Student: The site on this DUF503 domain-containing protein is mostly a face of beta strands, with nonpolar side chains lying near charged and polar groups. How does a binder cover the greasy parts without burying polar groups unpaired?

The target sequence is MLIGVCRVIISIPDSFSLKEKRKVKRSIVDRVRAKFNVSIAEVDSQEIWNELVLGISMVSTESKHIYEVMSEIIKLIEEQKEAELIDYEIDIL

The starting design, a helical minibinder of 65 residues, is MNDYEELEMVIAEHKRKVRASPRIPEKTKKLLIDIAEQGLANAEPEMLKDVARKFRQLIAAKEEI

Folding the sequences together gives this model.
Amino acid sequence: MLIGVCRVIISIPDSFSLKEKRKVKRSIVDRVRAKFNVSIAEVDSQEIWNELVLGISMVSTESKHIYEVMSEIIKLIEEQKEAELIDYEIDIL
Amino acid sequence: MNDYEELEMVIAEHKRKVRASPRIPEKTKKLLIDIAEQGLANAEPEMLKDVARKFRQLIAAKEEI
Repeated sequence: MLIGVCRVIISIPDSFSLKEKRKVKRSIVDRVRAKFNVSIAEVDSQEIWNELVLGISMVSTESKHIYEVMSEIIKLIEEQKEAELIDYEIDIL
Repeated sequence: MNDYEELEMVIAEHKRKVRASPRIPEKTKKLLIDIAEQGLANAEPEMLKDVARKFRQLIAAKEEI
């Protein structure tokens, strides 16, 4: 069994309140949880209106599967109209 | 024990094992711990068992490392 972990930094340039950010966060997080067997949470920048930092963890028997799942999550984030992907980092343990 | 108390115990065990691991880089330990702490703080009542299950899987995977 392998552990995959990913940290994702997302900009929400048109957000000017925590309420607007939480709507975008909820949309992303709910869709990820519905589709993938992962743990996901906001792990930094909780008081910043226009920045969303997500941490994601999962288990798998294959590193290929971890990269596939994380790639699908990144694509889902890129599809969110309000969100701009800034950076991400994947580690496999 | 109720579902929230079970999740607390599972997450405490997960964090303990992450902190004790000689093989996990310190940056990655911090990220794993942050995910777990936020998972506990923000878990909705209907999701408590599912969240605990996911962290139990992480605990079992670390025992193999």

Tutor: We can compare each candidate with the parent, meaning the best design so far. All structures and binding outcomes here are computed, not measured. Mutations are always in the binder.

Student: Would the binder bind better or worse after Phe55 to Ile and Leu58 to Glu, both in helix 3?

Tutor: Far worse, by prediction, and the candidate cannot be placed reliably on the target. In the parent, Leu58 rests against target Ile3, Ser57 and Val59, while Phe55 only grazes target Ser39. Burying a carboxylate in that largely nonpolar patch is probably costly, though either mutation could contribute.

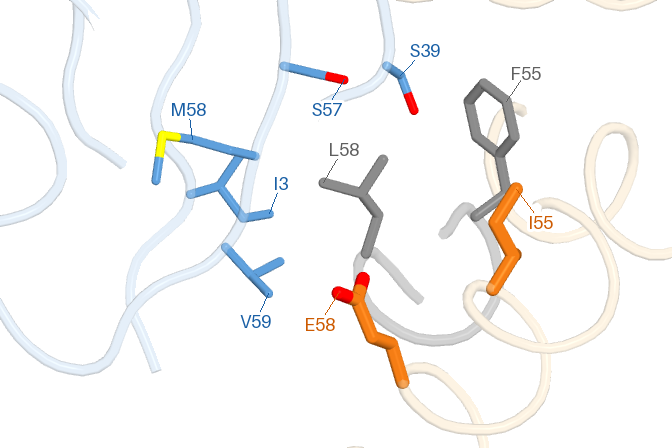
Leu58 to Glu and Phe55 to Ile, overlaid on the parent's pose near target Ile3, Ser39 and Val59, with old side chains gray, new ones orange and target residues blue. Throughout, dashed lines are the polar contacts of just the one model drawn; the text goes by what most predictions agree on, which may be fewer bonds.

Student: Does Ala61 to Ile, further along helix 3, impair binding?

Tutor: Yes, predicted binding is impaired. Isoleucine keeps alanine's contacts with target Met1 and Ile3 and adds Val59. However, binder Leu31, Leu58 and Lys62 lose touch with target Arg7, Ser57 and Ile3, respectively. The extra bulk may wedge the surfaces apart.

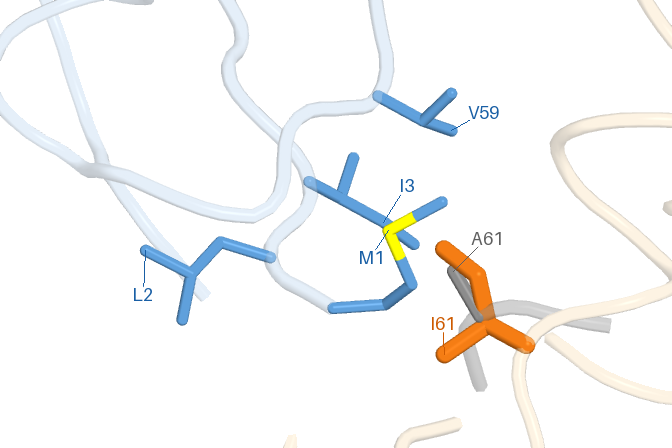
Ala61 to Ile, beside target Met1, Ile3 and Val59.

Student: Is the design a worse binder than the parent after Ile35 to His, in helix 2?

Tutor: Yes, it is predicted to bind far worse, with no dependable bound arrangement. Ile35 lies against the target's strands at Ser39, Gly55 and Ile56. Glycine leaves room for a side chain to approach the sheet closely, and a polar imidazole ring probably fills that space poorly.

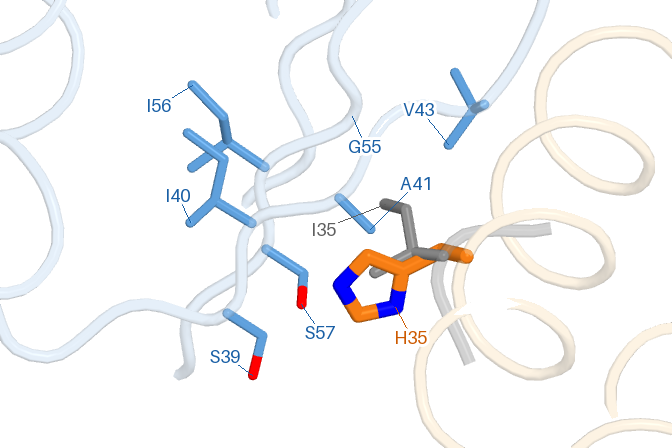
Ile35 to His, with target Ser39, Gly55 and Ile56.

Student: Can you tell me whether Ile65 to Leu, at the binder's C-terminus, damages the interface?

Tutor: No, binding is expected to hold. Either isomer contacts target Leu93, as suits such similar side chains. Binder Gln57 loses its hydrogen bond to target Asn37 at little apparent cost. With no gain, the parent stays.

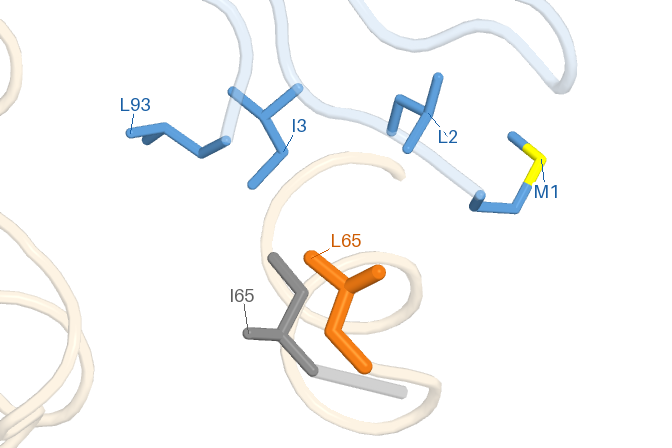
Ile65 to Leu, near target Met1, Ile3 and Leu93.

Student: Would binding be better or worse after Pro25 to Ala, in a loop, and Thr28 to Leu, in helix 2?

Tutor: Worse, the prediction suggests. Leu28 keeps threonine's contact with target Leu93 and reaches Asp91, but Ala25 gives up proline's light touch on that same leucine. Binder Leu31 also leaves target Arg7, and binder Gln57 loses its bond to target Asn37. A looser loop or an awkward leucine could be responsible.

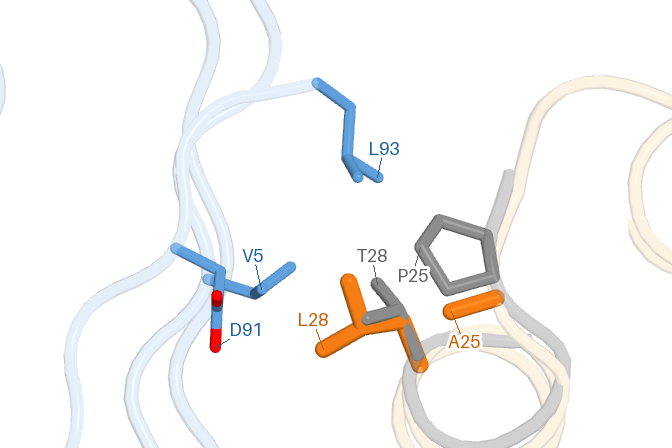
Thr28 to Leu and Pro25 to Ala, with target Val5, Asp91 and Leu93.

Student: Does Thr28 to Ile, together with Val51 to His in helix 3, impair binding?

Tutor: No, it improves predicted binding, and this candidate becomes the parent. Threonine meets only target Leu93, whereas Ile28 also reaches Val5 and Asp91. It keeps the beta branch while replacing the hydroxyl with hydrocarbon, which plausibly suits this patch. His51 brushes target Arg33, where valine has no regular partner, and binder Leu58 loses target Ser57. Neither mutation can take the credit alone.

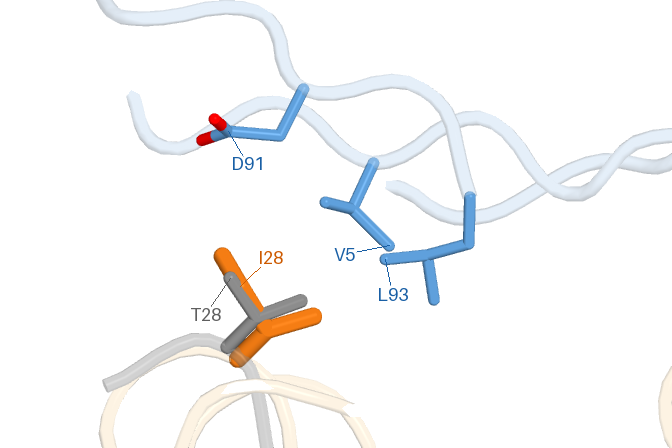
Thr28 to Ile, facing target Val5, Asp91 and Leu93.

Student: Is the binder worse than this parent after Lys54 to Leu, in helix 3?

Tutor: Yes, it is predicted to bind worse. Lysine lies along target Asn37 and Val38 and donates a hydrogen bond to the Val38 backbone. Leucine contacts target Val38 and Ser39 and cannot make that bond. The cost may come from leucine's different fit, including its departure from Asn37, as much as from the missing bond.

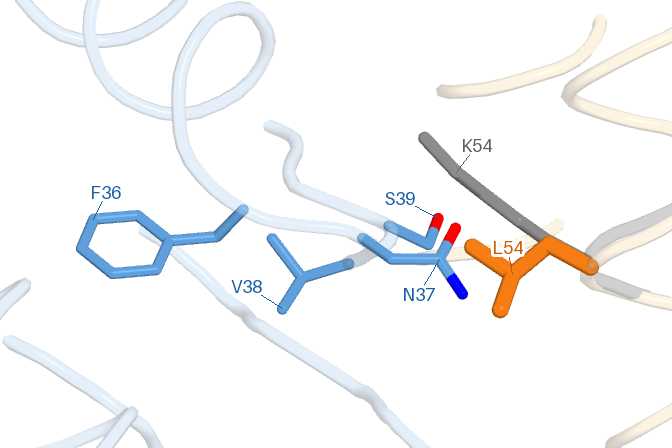
Lys54 to Leu, alongside target Asn37, Val38 and Ser39.

Student: Could you tell me whether Phe55 to Leu damages the interface?

Tutor: Yes, modelled binding likely suffers. Phenylalanine just skims target Ser39, and leucine makes no consistent contact. So small a change hardly explains the result, though the ring might support the binder's own fold.

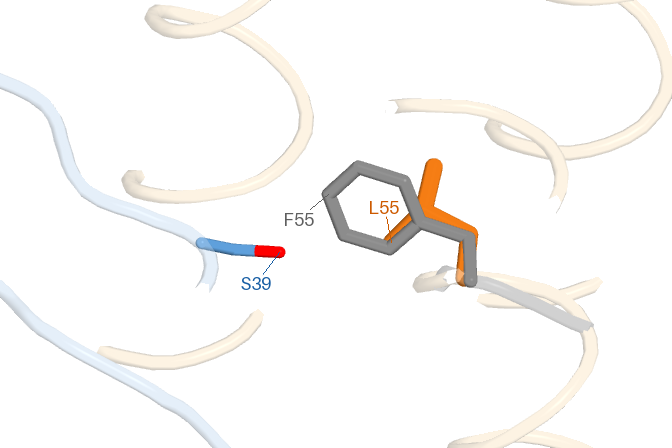
Phe55 to Leu, near target Ser39.

Student: Would it bind better or worse with Lys54 to Tyr and Leu58 to Arg?

Tutor: Far worse, in the prediction, and no trustworthy complex emerges. The pair removes the lysine bonded to the backbone of target Val38 and puts a charge where leucine meets target Ile3 and Val59. Both candidates with a charge at binder position 58 fare very badly, suggesting a need for hydrocarbon, although each carries a second mutation.

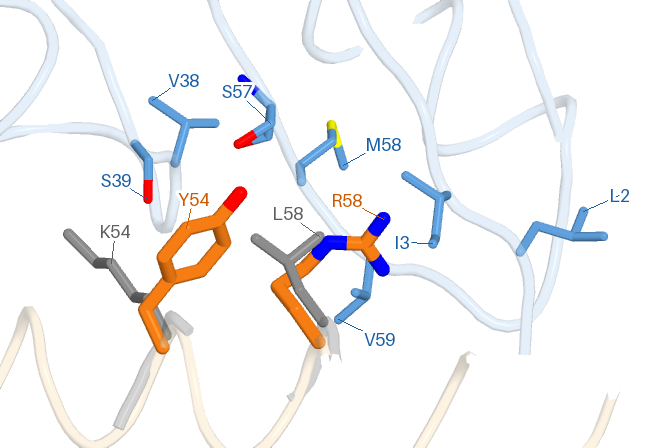
Lys54 to Tyr and Leu58 to Arg, overlaid on the parent's pose near target Ile3, Val38 and Val59.

Student: Does Ile65 to Leu impair binding in the current parent?

Tutor: No, predicted binding is left intact, and the parent is unchanged. Here Ile65 touches target Ile3 and Leu93, while leucine settles on neither. Contacts made by this terminal residue seem to count for little.

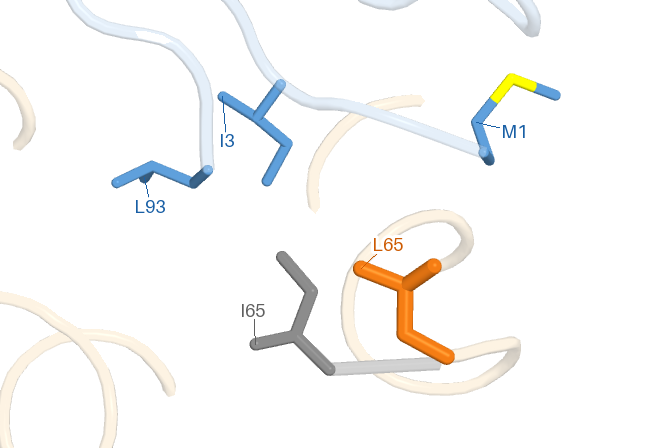
Ile65 to Leu, shown with target Ile3 and Leu93.

Student: Is it a worse binder after Asp34 to Ser and Gln38 to Glu, both in helix 2?

Tutor: No, it is expected to bind about the same. Ser34 keeps aspartate's contact with target Val43 and adds a hydrogen bond to its backbone. Binder residue 38 stays at the fringe of target Ala41, Glu42 and Gln46. The salt bridge from binder Glu44 to target Arg26 disappears, so gain and loss may cancel. Neither mutation is kept.

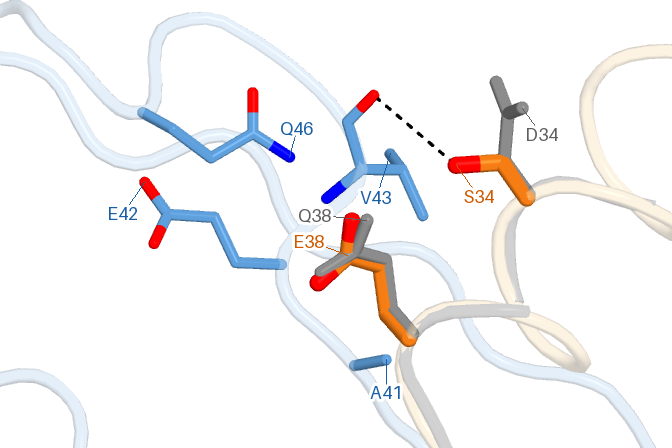
Gln38 to Glu and Asp34 to Ser, with target Ala41, Glu42, Val43 and Gln46.

Student: Can you say whether Lys62 to Ile in helix 3, combined with Ile65 to Leu, damages the interface?

Tutor: No, it likely benefits computed binding, and both mutations are carried forward. Ile62 contacts target Ile3, as lysine does, but brings no charge to that nonpolar neighbor. Leu65 retains target Leu93 and lets go of Ile3. Since Ile65 to Leu alone is neutral in the same parent, Ile62 probably supplies the gain, alone or through the pairing.

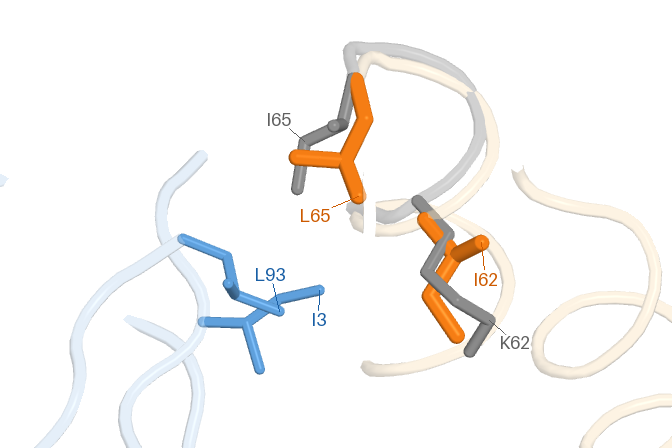
Ile65 to Leu and Lys62 to Ile, beside target Ile3 and Leu93.

Student: Would the binder do better or worse after Gly39 to Thr, in helix 2?

Tutor: Better, by prediction, so this becomes the parent. Glycine grazes target Ala41, and threonine extends that faint contact to Ile40. This explains little by itself. A side chain may fill some empty space, or steady the helix by replacing flexible glycine.

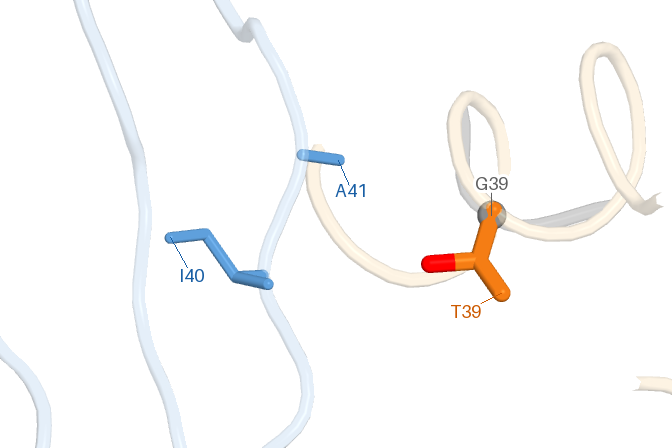
Gly39 to Thr, opposite target Ile40 and Ala41.

Student: Do Leu31 to Lys and Asp34 to Gly, in the same helix, impair binding?

Tutor: No, modelled binding is about the same, and the parent stays. Lys31 keeps leucine's contacts with target Val5 and Arg7, loses Val43, and forms salt bridges with Glu89 and Asp91. Gly34 scarcely reaches target Val43. Binder Gln38 gains target Glu42, while binder Ile28 and Gln57 lose target Val5 and Val59, respectively. The new charge pairs may merely offset lost packing.

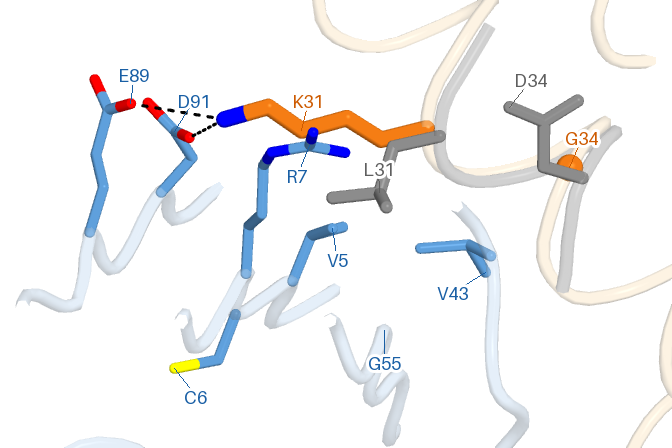
Leu31 to Lys and Asp34 to Gly, with target Val5, Arg7, Val43, Glu89 and Asp91.

Student: Is the candidate with Thr39 to Ile and, in helix 3, Gln57 to Ala worse than the parent?

Tutor: No, its predicted binding is similar, and it is not adopted. Ile39 sits against target Ser39 in place of threonine's light contacts with Ile40 and Ala41. Ala57 retains only a trace of glutamine's contact with target Val59. Unless the effects cancel, neither the threonine hydroxyl nor the glutamine amide seems essential.

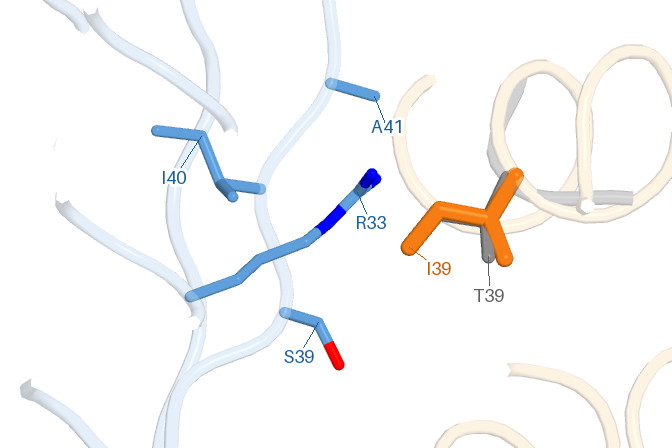
Thr39 to Ile, near target Arg33, Ser39, Ile40 and Ala41.

Student: Would you be able to tell me whether Arg53 to Lys, in helix 3, damages the interface?

Tutor: No, binding is predicted to hold, though arginine stays in the parent. Its hydrogen bond to target Asn37 goes, lysine finds no lasting partner, and binder Gln57 slips off target Val59. That bond may be worth little because water can satisfy the same groups.

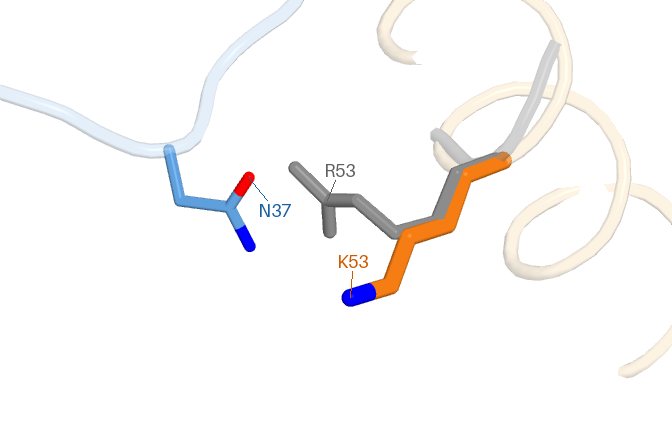
Arg53 to Lys, with target Asn37.

Student: Would binding be better or worse after Glu44 to Asp, in a loop, and Glu64 to Asp, in helix 3?

Tutor: Neither; it is expected to be similar, so the glutamates remain. Each side chain shortens by one carbon. Asp44 loses the salt bridge to target Arg26, and Asp64 the hydrogen bond to the backbone of target Met1, leaving only glancing contacts. Both polar links appear dispensable.

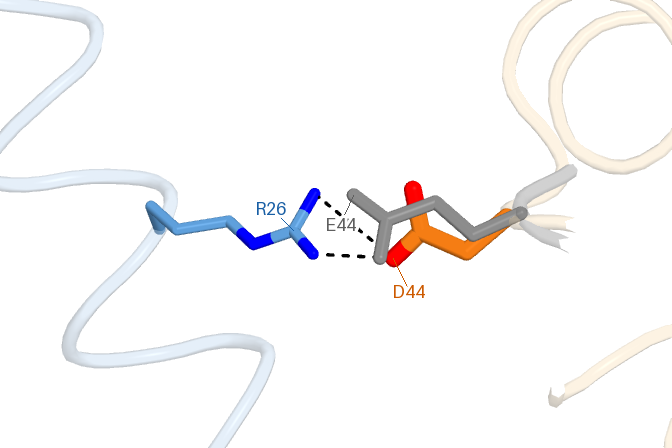
Glu44 to Asp, beside target Arg26.

Student: Do Lys54 to Ile and Gln57 to Arg impair binding?

Tutor: No, predicted binding is left intact, and the parent is retained. Ile54 loses the backbone hydrogen bond but, unlike leucine, stays against both target Asn37 and Val38. Arg57 keeps the contact with target Val59. Elsewhere, binder Thr39 gains a hydrogen bond to target Ser39, and binder Met47 and Ala61 meet target Arg33 and Val59, respectively. These additions may compensate, so lysine's bond looks replaceable in this setting.

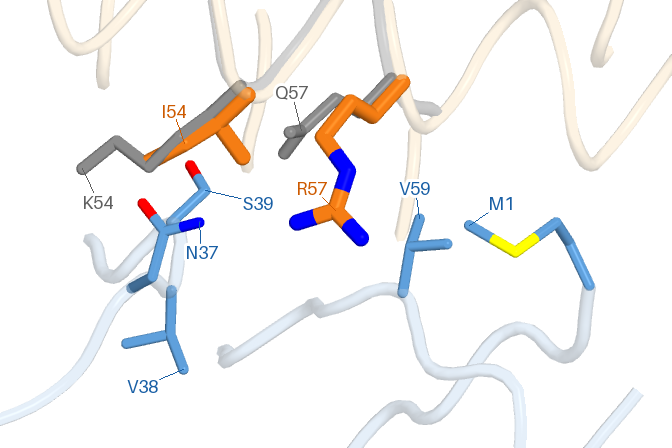
Lys54 to Ile and Gln57 to Arg, with target Asn37, Val38, Ser39 and Val59.

Student: Which design comes out best overall?

Tutor: The one carrying Thr28 to Ile, Gly39 to Thr, Val51 to His, Lys62 to Ile and Ile65 to Leu. It is predicted to bind far better than the starting design, with a confidently modelled interface.

Its sequence is MNDYEELEMVIAEHKRKVRASPRIPEKIKKLLIDIAEQTLANAEPEMLKDHARKFRQLIAAIEEL

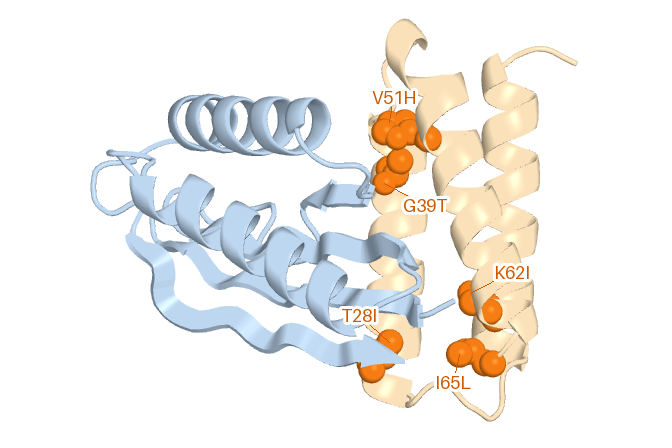
The whole final complex, with the target pale blue, the binder pale orange and side chains that differ from the start as orange spheres.

Student: So what does this target want from a binder?

Tutor: The predictions favor aliphatic side chains laid across its strands. From binder helix 2, Ile28, Leu31 and Leu32 gather around target Val5, and Ile35 sits over target Gly55. From helix 3, Leu58, Ala61 and Ile62 cover the patch around target Ile3 and Val59. Size matters too: in the binder, alanine is favored over isoleucine at 61, phenylalanine over leucine at 55, and threonine over glycine at 39. Position 54 seems best served by a side chain, such as lysine, that reaches both target Asn37 and Val38.

Polar contacts from binder positions 44, 53, 57 and 64 look more negotiable, as does the packing at 65. The predictions argue against histidine at 35, extra bulk at 61 and leucine at 54, and, on the evidence of paired mutations, against either charge at 58.